Client: The target is a KTSC domain protein from Bacillota: MSWIIASSTTVARFRYHLETQILEIEFKSGTVYRYFDVPSIVYKNFVNQVDSGGSAGQYFNAHIRGCFRYARV

The starting binder is a nanobody, numbered sequentially along its chain: QVQLVESGGGSVQPGESLRLSCQASGRDFSKLSMAWYRQAPGKQRELVARIRSSGLLEYGDSAWGRFTISRDNTRNTVYLQMTSLNVEDTAVYYCNGLPPGEVFPDSPDAYWGRGTQVTVSS

Predicted starting complex, target first:
């Protein structure tokens, strides 16, 4: 398992479990959430957004928040 | 076609440090996502660290706090600086490259080196 260090205003780091389709996001507050049933394409686009200089927080708000069931870790 | 050649492996004692290098052939190295994977006997291959073209970093649990990935685009080289080595770090270490837009190592477009052995024993 591996964490991508995002360095955004809201997202600190994130990781994805391909086999279980769980996306974990650690926010700058230190709080970690698990998002369930996240398709791999959503994760791929998240990584590519951040890698191209885009905002991890903006991607989260646009494509992840409110779209998937989740639990606080 | 990109070829990756690892070097710097060897035998060391617990607590010592080792620096791995991976030289890439061809142009456009700066656009590749570069990584180190490792595979210990009887275990699945695991990500150690990745550095993407933007400099975006990713570290596996086994590397956290002990290993540092870096790249030198002028020399087409990616490095893994390993510190505080222990016996559990014994593995073959593989250099990996992904073309722009690829995120998963299972991609048919992924590049792999042949690996370099690291052995940590007292």
């Amino acid at each position: 398992m591996s964490w991508i260090i995002a360095s955004s205003t809201t997202v600190a780091r994130f990781r994805y479990h391909l086999e279980t389709q769980i996306l974990e996001i650690e926010f700058k507050s230190g709080t970690v959430y698990r998002y369930f049933d996240v398709p791999s394409i959503v994760y791929k686009n998240f990584v590519n957004q951040v890698d191209s200089g885009g905002s991890a927080g903006q991607y989260f708000n646009a494509h992840i928040r409110g779209c998937f069931r989740y639990a606080r870790v | 076609q990109v070829q990756l050649v690892e070097s710097g492996g060897g035998s060391v004692q617990p607590g010592e440090s080792l620096r791995l290098s991976c030289q890439a052939s061809g142009r456009d190295f700066s656009k590749l996502s570069m990584a180190w994977y490792r595979q210990a006997p009887g275990k699945q291959r695991e990500l150690v660290a990745r550095i993407r073209s933007s400099g975006l970093l990713e570290y596996g649990d086994s590397a956290w706090g002990r290993f540092t990935i870096s790249r030198d685009n002028t020399r087409n080289t990616v490095y893994l600086q390993m510190t505080s080595l222990n016996v559990e770090d014994t593995a073959v270490y593989y250099c990996n490259g992904l073309p722009p837009g690829e995120v998963f190592p299972d991609s048919p477009d992924a590049y792999w080196g042949r690996g370099t052995q690291v052995t940590v024993s007292s």

How does it sit?

Consultant: Every structure and binding change here is a computed prediction, not a measurement. The binder's CDR2 runs along the target's first strand, with L57 and Y59 forming backbone hydrogen bonds to target I5 and W3. Binder E58 hydrogen-bonds to target S2, and framework residues D61 and W64 extend this edge. Binder R52, S54 and L56 gather around D51 on a target helix, while V103 and F104 in CDR3 lie near target Y43.

Client: Evaluate S53->M/V103->L: better binder, worse or equivalent?

Consultant: Worse, as predicted. M53 gives up serine's faint contact with target D51. V103 rests on target Y43, K44 and V47, but L103 keeps only K44, so leucine may fit this helix face poorly. The starting design remains the current lead.

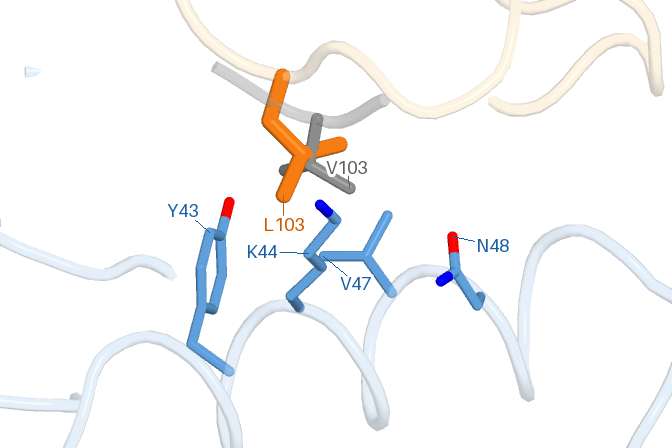
V103->L beside target Y43, K44, V47 and N48, with the old side chain gray, the new one orange and target residues blue. Only one of the repeated predictions is pictured each time, with dashes for its possible hydrogen bonds; some don't hold up in repeat predictions, and the text doesn't count them.

Client: Sort S54->H: stronger, weaker or no change?

Consultant: Predicted stronger, and it becomes the current lead. Histidine gives up one of serine's hydrogen bonds to target D51 but also reaches target S52. Its ring plausibly covers more of the helix while suiting an acidic neighbour.

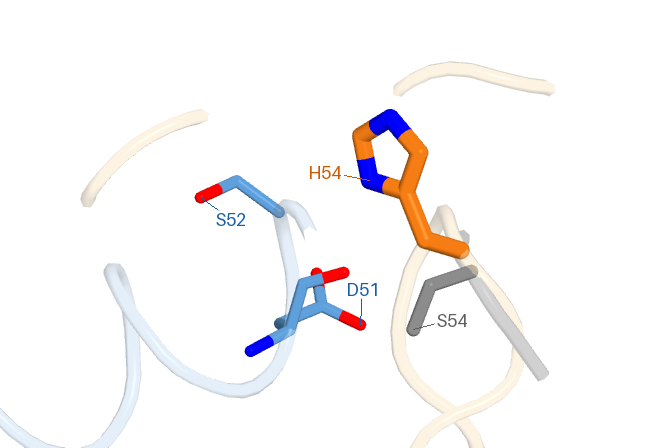
S54->H beside target D51 and S52.

Client: Classify binding with G101->N/V103->E: increased, decreased or unchanged?

Consultant: Increased in the prediction, so both carry forward. In CDR3, N101 loses glycine's backbone bond to target N48, while E103 keeps valine's contacts and puts a negative charge near target K44, which may help. Binder H54 and G55 gain hydrogen bonds to target D51. Neither substitution can take sole credit.

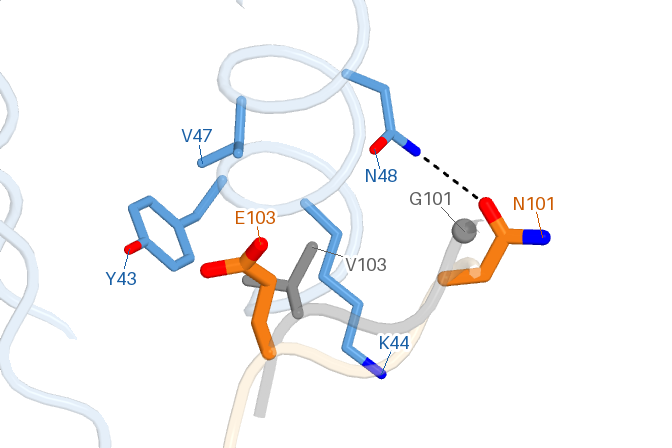
G101->N/V103->E beside target Y43, K44, V47 and N48.

Client: What's the effect of R52->F?

Consultant: Negative, by prediction. The ring keeps arginine's contacts with target I4 and V47 and adds D51, but binder E103 and F104 lose some of their hold on the helix. A rigid ring may crowd CDR3.

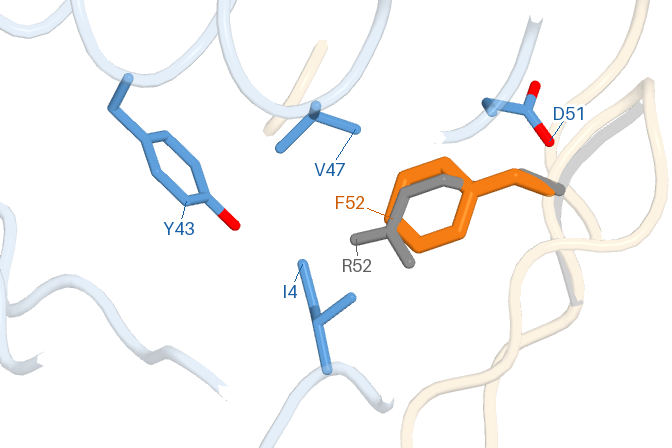
R52->F beside target I4, Y43, V47 and D51.

Client: Is H54->Q/F104->L better, worse or equivalent?

Consultant: A far worse predicted binder. Q54 only grazes target D51, losing histidine's hydrogen bonds. F104 spans target Y16, L18, S40, Y43 and K44, whereas L104 finds no lasting contact. That patch probably needs a broad ring, though both sites suffer together.

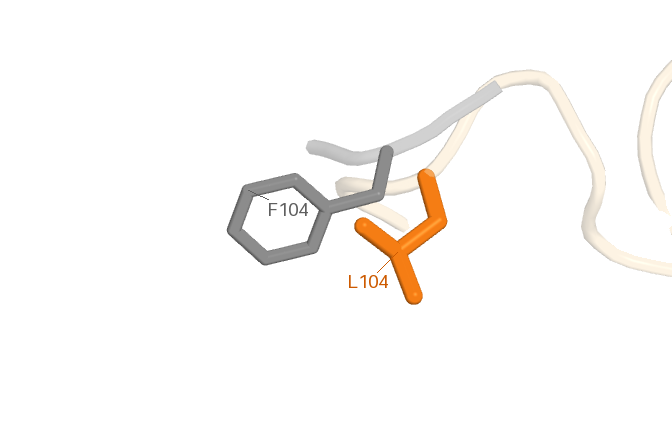
F104->L, with the old binder laid onto the new pose and no target residue close enough to draw.

Client: Which bin takes L57->F/E58->K: stronger, weaker or no change?

Consultant: Much weaker in the prediction, with no reliable placement of the binder. Both residues line the target's first strand, L57 bonding to I5 and E58 lying along S2, W3 and I4. Added bulk or reversed charge could upset that pairing.

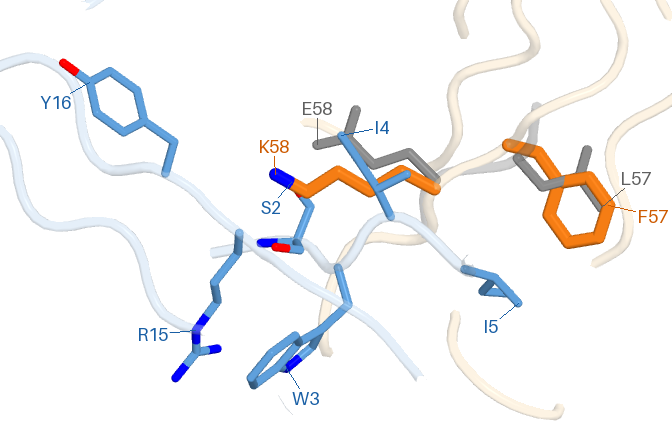
L57->F/E58->K laid onto the earlier pose, beside target S2, W3, I4, I5, R15 and Y16.

Client: Does R52->W/L57->V increase binding, decrease it or leave it unchanged?

Consultant: Predicted binding decreases. V57 keeps the backbone bond to target I5 and adds packing there. W52 adds contact with target D51, but binder E103 slips off target Y43 and V47, echoing the phenylalanine variant.

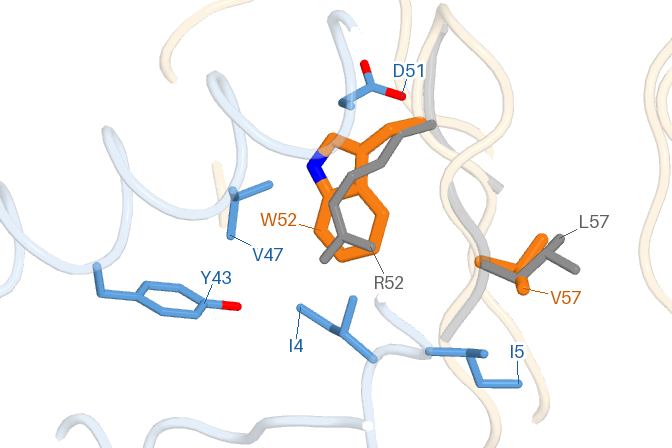
R52->W/L57->V beside target I4, I5, Y43, V47 and D51.

Client: What does E58->Q do?

Consultant: The predicted effect is negative. Glutamine keeps the bond to target S2 and the packing along S2, W3 and I4, so contacts don't explain it. The lost charge may matter.

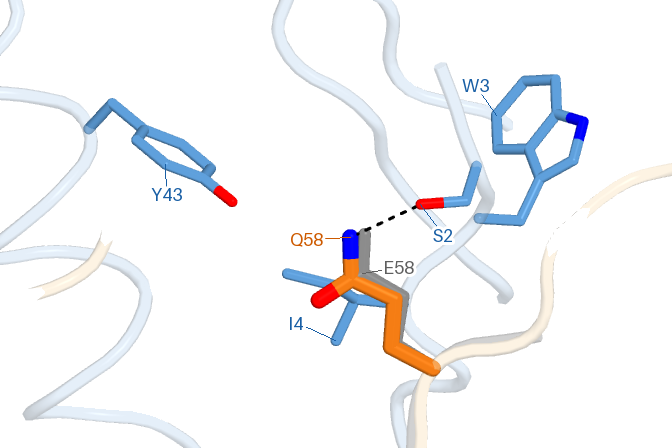
E58->Q beside target S2, W3, I4 and Y43.

Client: How do you rate R52->Y/H54->S?

Consultant: Far worse as modelled, and its position on the target is uncertain. It replaces both the arginine resting on target I4 and V47 and the histidine bonded to target D51, so either could be responsible.

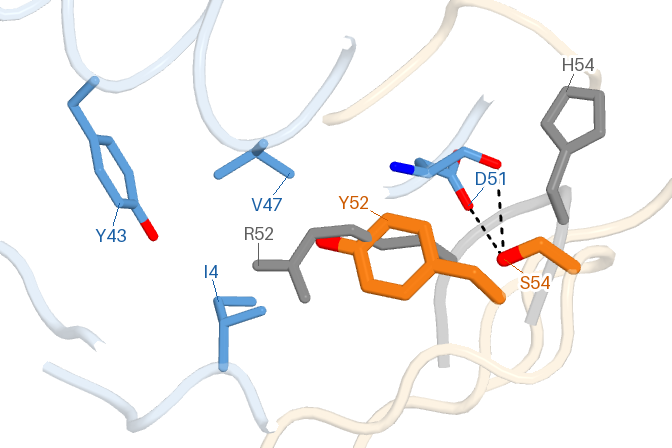
R52->Y/H54->S beside target I4, Y43, V47 and D51.

Client: Sort H54->S/E103->V: stronger, weaker or no change?

Consultant: Predicted much weaker. The restored serine still bonds to target D51 and valine covers the same helix residues as glutamate, but binder S53 and G55 lose their bonds to D51. Histidine and glutamate may help by positioning the loops.

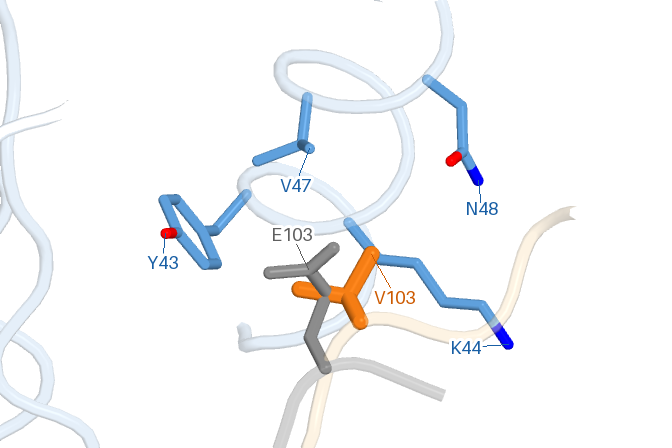
E103->V beside target Y43, K44, V47 and N48.

Client: How would you classify binding with L56->K/E103->I?

Consultant: Sharply decreased in the prediction, with no trustworthy pose. L56 sits against target I4, V50 and D51, a largely greasy spot that probably disfavors a charge. Isoleucine also removes the acid near target K44, so the cause stays open.

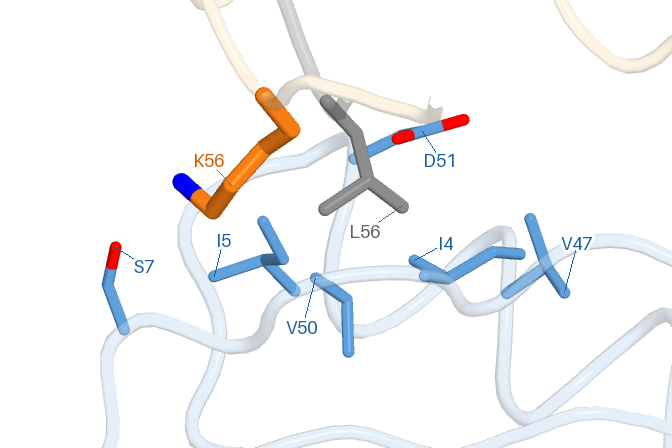
L56->K beside target I4, I5, S7, V47, V50 and D51.

Client: What's the effect of L57->V alone?

Consultant: Neutral, by prediction, so the current lead keeps leucine. Valine retains the backbone bond to target I5 and adds packing without clear benefit. This points to tryptophan as the problem in R52->W/L57->V.

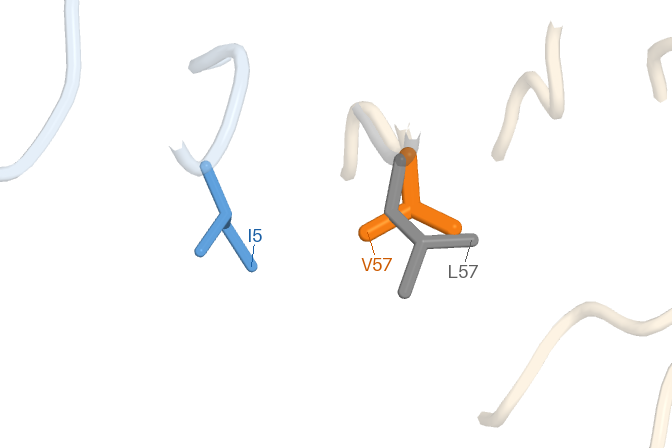
L57->V beside target I5.

Client: Evaluate L57->N/E103->Q.

Consultant: A far worse predicted binder, with no dependable pose to inspect. Asparagine favors strands less than leucine or valine and may loosen the pairing with target I5. Glutamine meanwhile removes the charge beside target K44.

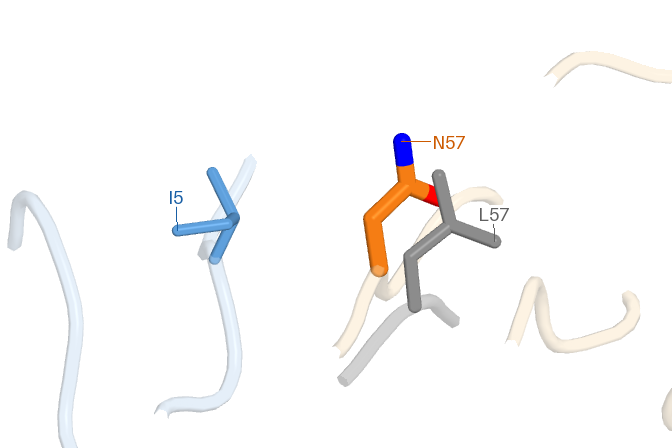
L57->N beside target I5.

Client: Where does Y59->T fall: stronger, weaker or no change?

Consultant: Much weaker, as computed. Threonine keeps the backbone bond to target W3 but loses tyrosine's packing on target I5. Binder L57 also loses its bond to I5, suggesting that the strand pairing frays.

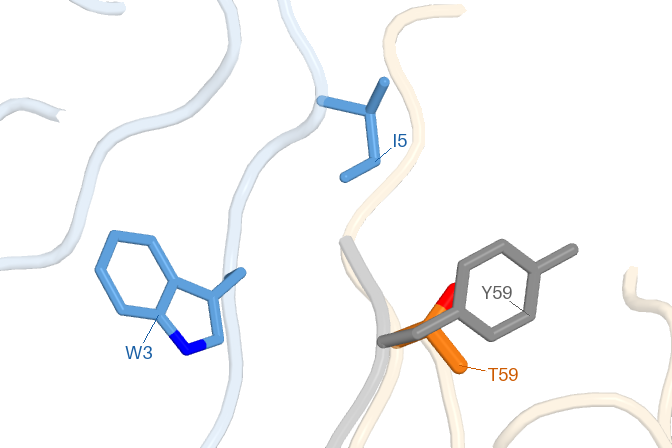
Y59->T beside target W3 and I5.

Client: Classify binding with S53->R/Y59->M.

Consultant: Predicted binding increases, making this the current lead. R53 trades serine's hydrogen bond to target D51 for a glancing contact, though its charge may suit that acid. M59 keeps the bond to target W3 and, like threonine, loses packing on I5, but here binder L57 stays bonded. The contacts don't explain the gain or show which substitution supplies it.

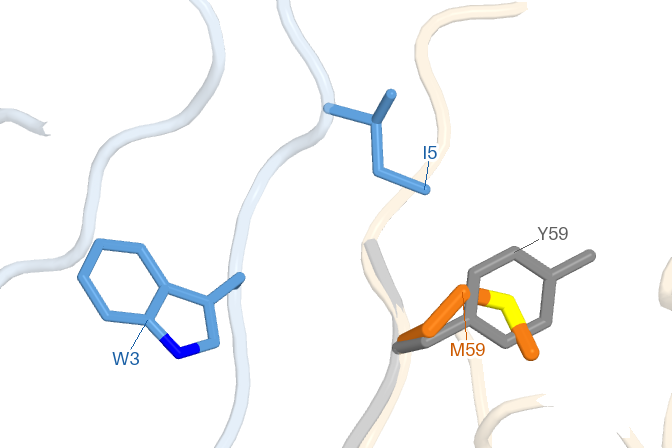
Y59->M beside target W3 and I5.

Client: What's the effect of L98->G/E103->I?

Consultant: Strongly negative, by prediction. Position 98 in CDR3 has no stable target contact either way, and I103 covers the same residues as glutamate. Binder R52 loses target I4, and G55 its bond to target D51. Glycine may slacken the loop, or the missing charge may matter.

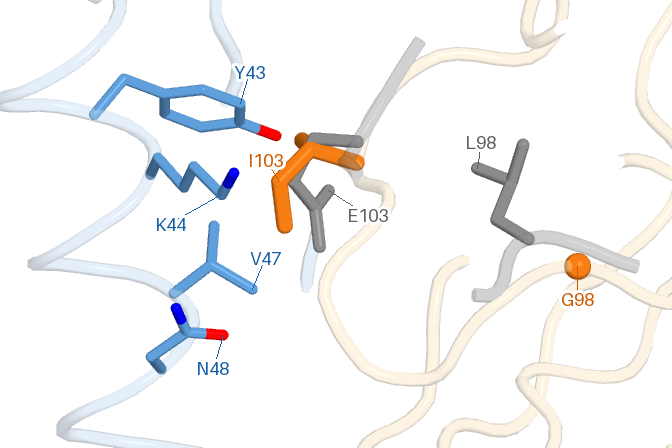
L98->G/E103->I beside target Y43, K44, V47 and N48.

Client: Is G55->S/E103->G better, worse or equivalent?

Consultant: Predicted far worse. S55 loses glycine's backbone bond to target D51, perhaps because the turn needs glycine's flexibility. With no side chain, G103 leaves target Y43 and V47 and only brushes K44.

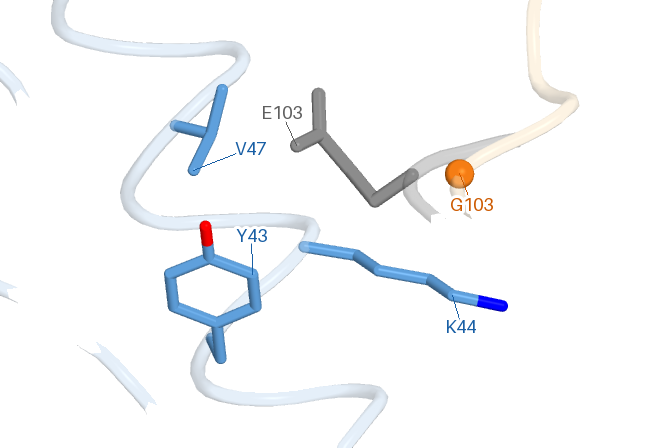
E103->G beside target Y43, K44 and V47.

Client: Sort R52->F/H54->S: stronger, weaker or no change?

Consultant: Much weaker in the prediction. F52 adds contact with target D51 and S54 adds hydrogen bonds to it, yet binder G55 and L56 lose theirs and E103 leaves target Y43. Local gains apparently come at the neighbours' expense.

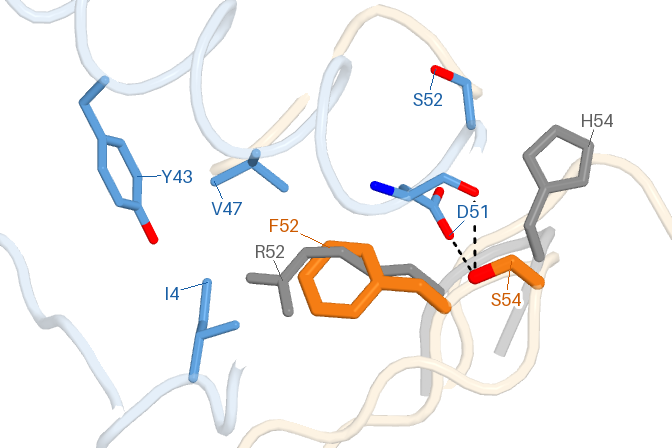
R52->F/H54->S beside target I4, Y43, V47, D51 and S52.

Client: Which design comes out best?

Consultant: The one carrying S53->R/S54->H/Y59->M/G101->N/V103->E, which has a confidently modelled interface and is predicted to bind far better than the start: QVQLVESGGGSVQPGESLRLSCQASGRDFSKLSMAWYRQAPGKQRELVARIRRHGLLEMGDSAWGRFTISRDNTRNTVYLQMTSLNVEDTAVYYCNGLPPNEEFPDSPDAYWGRGTQVTVSS

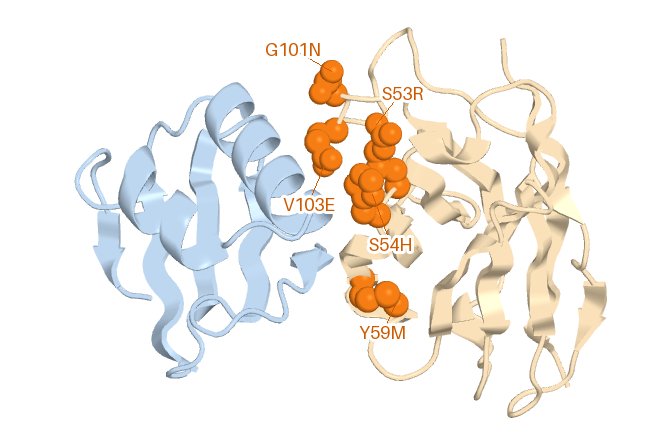
The final complex, with the target pale blue, the binder pale orange and side chains that differ from the start as orange spheres.

Client: What does this target want from a binder?

Consultant: The predictions favor intact backbone pairing from binder positions 57 and 59 to target I5 and W3. Leucine or valine serves at 57, glutamate at 58, and tyrosine or, alongside R53, methionine at 59. Around target D51 they favor flexible arginine at 52, histidine at 54, glycine at 55 and hydrophobic leucine at 56. Against the helix face near target Y43 and K44, they favor glutamate at 103 and a broad aromatic ring at 104, although the evidence for 55, 56, 103 and 104 comes only from paired substitutions.

They argue against aromatic rings at 52, removing the charge at 58 or 103, and threonine at 59. Extra contact at one position is of little use if the neighbouring loop loses its hold.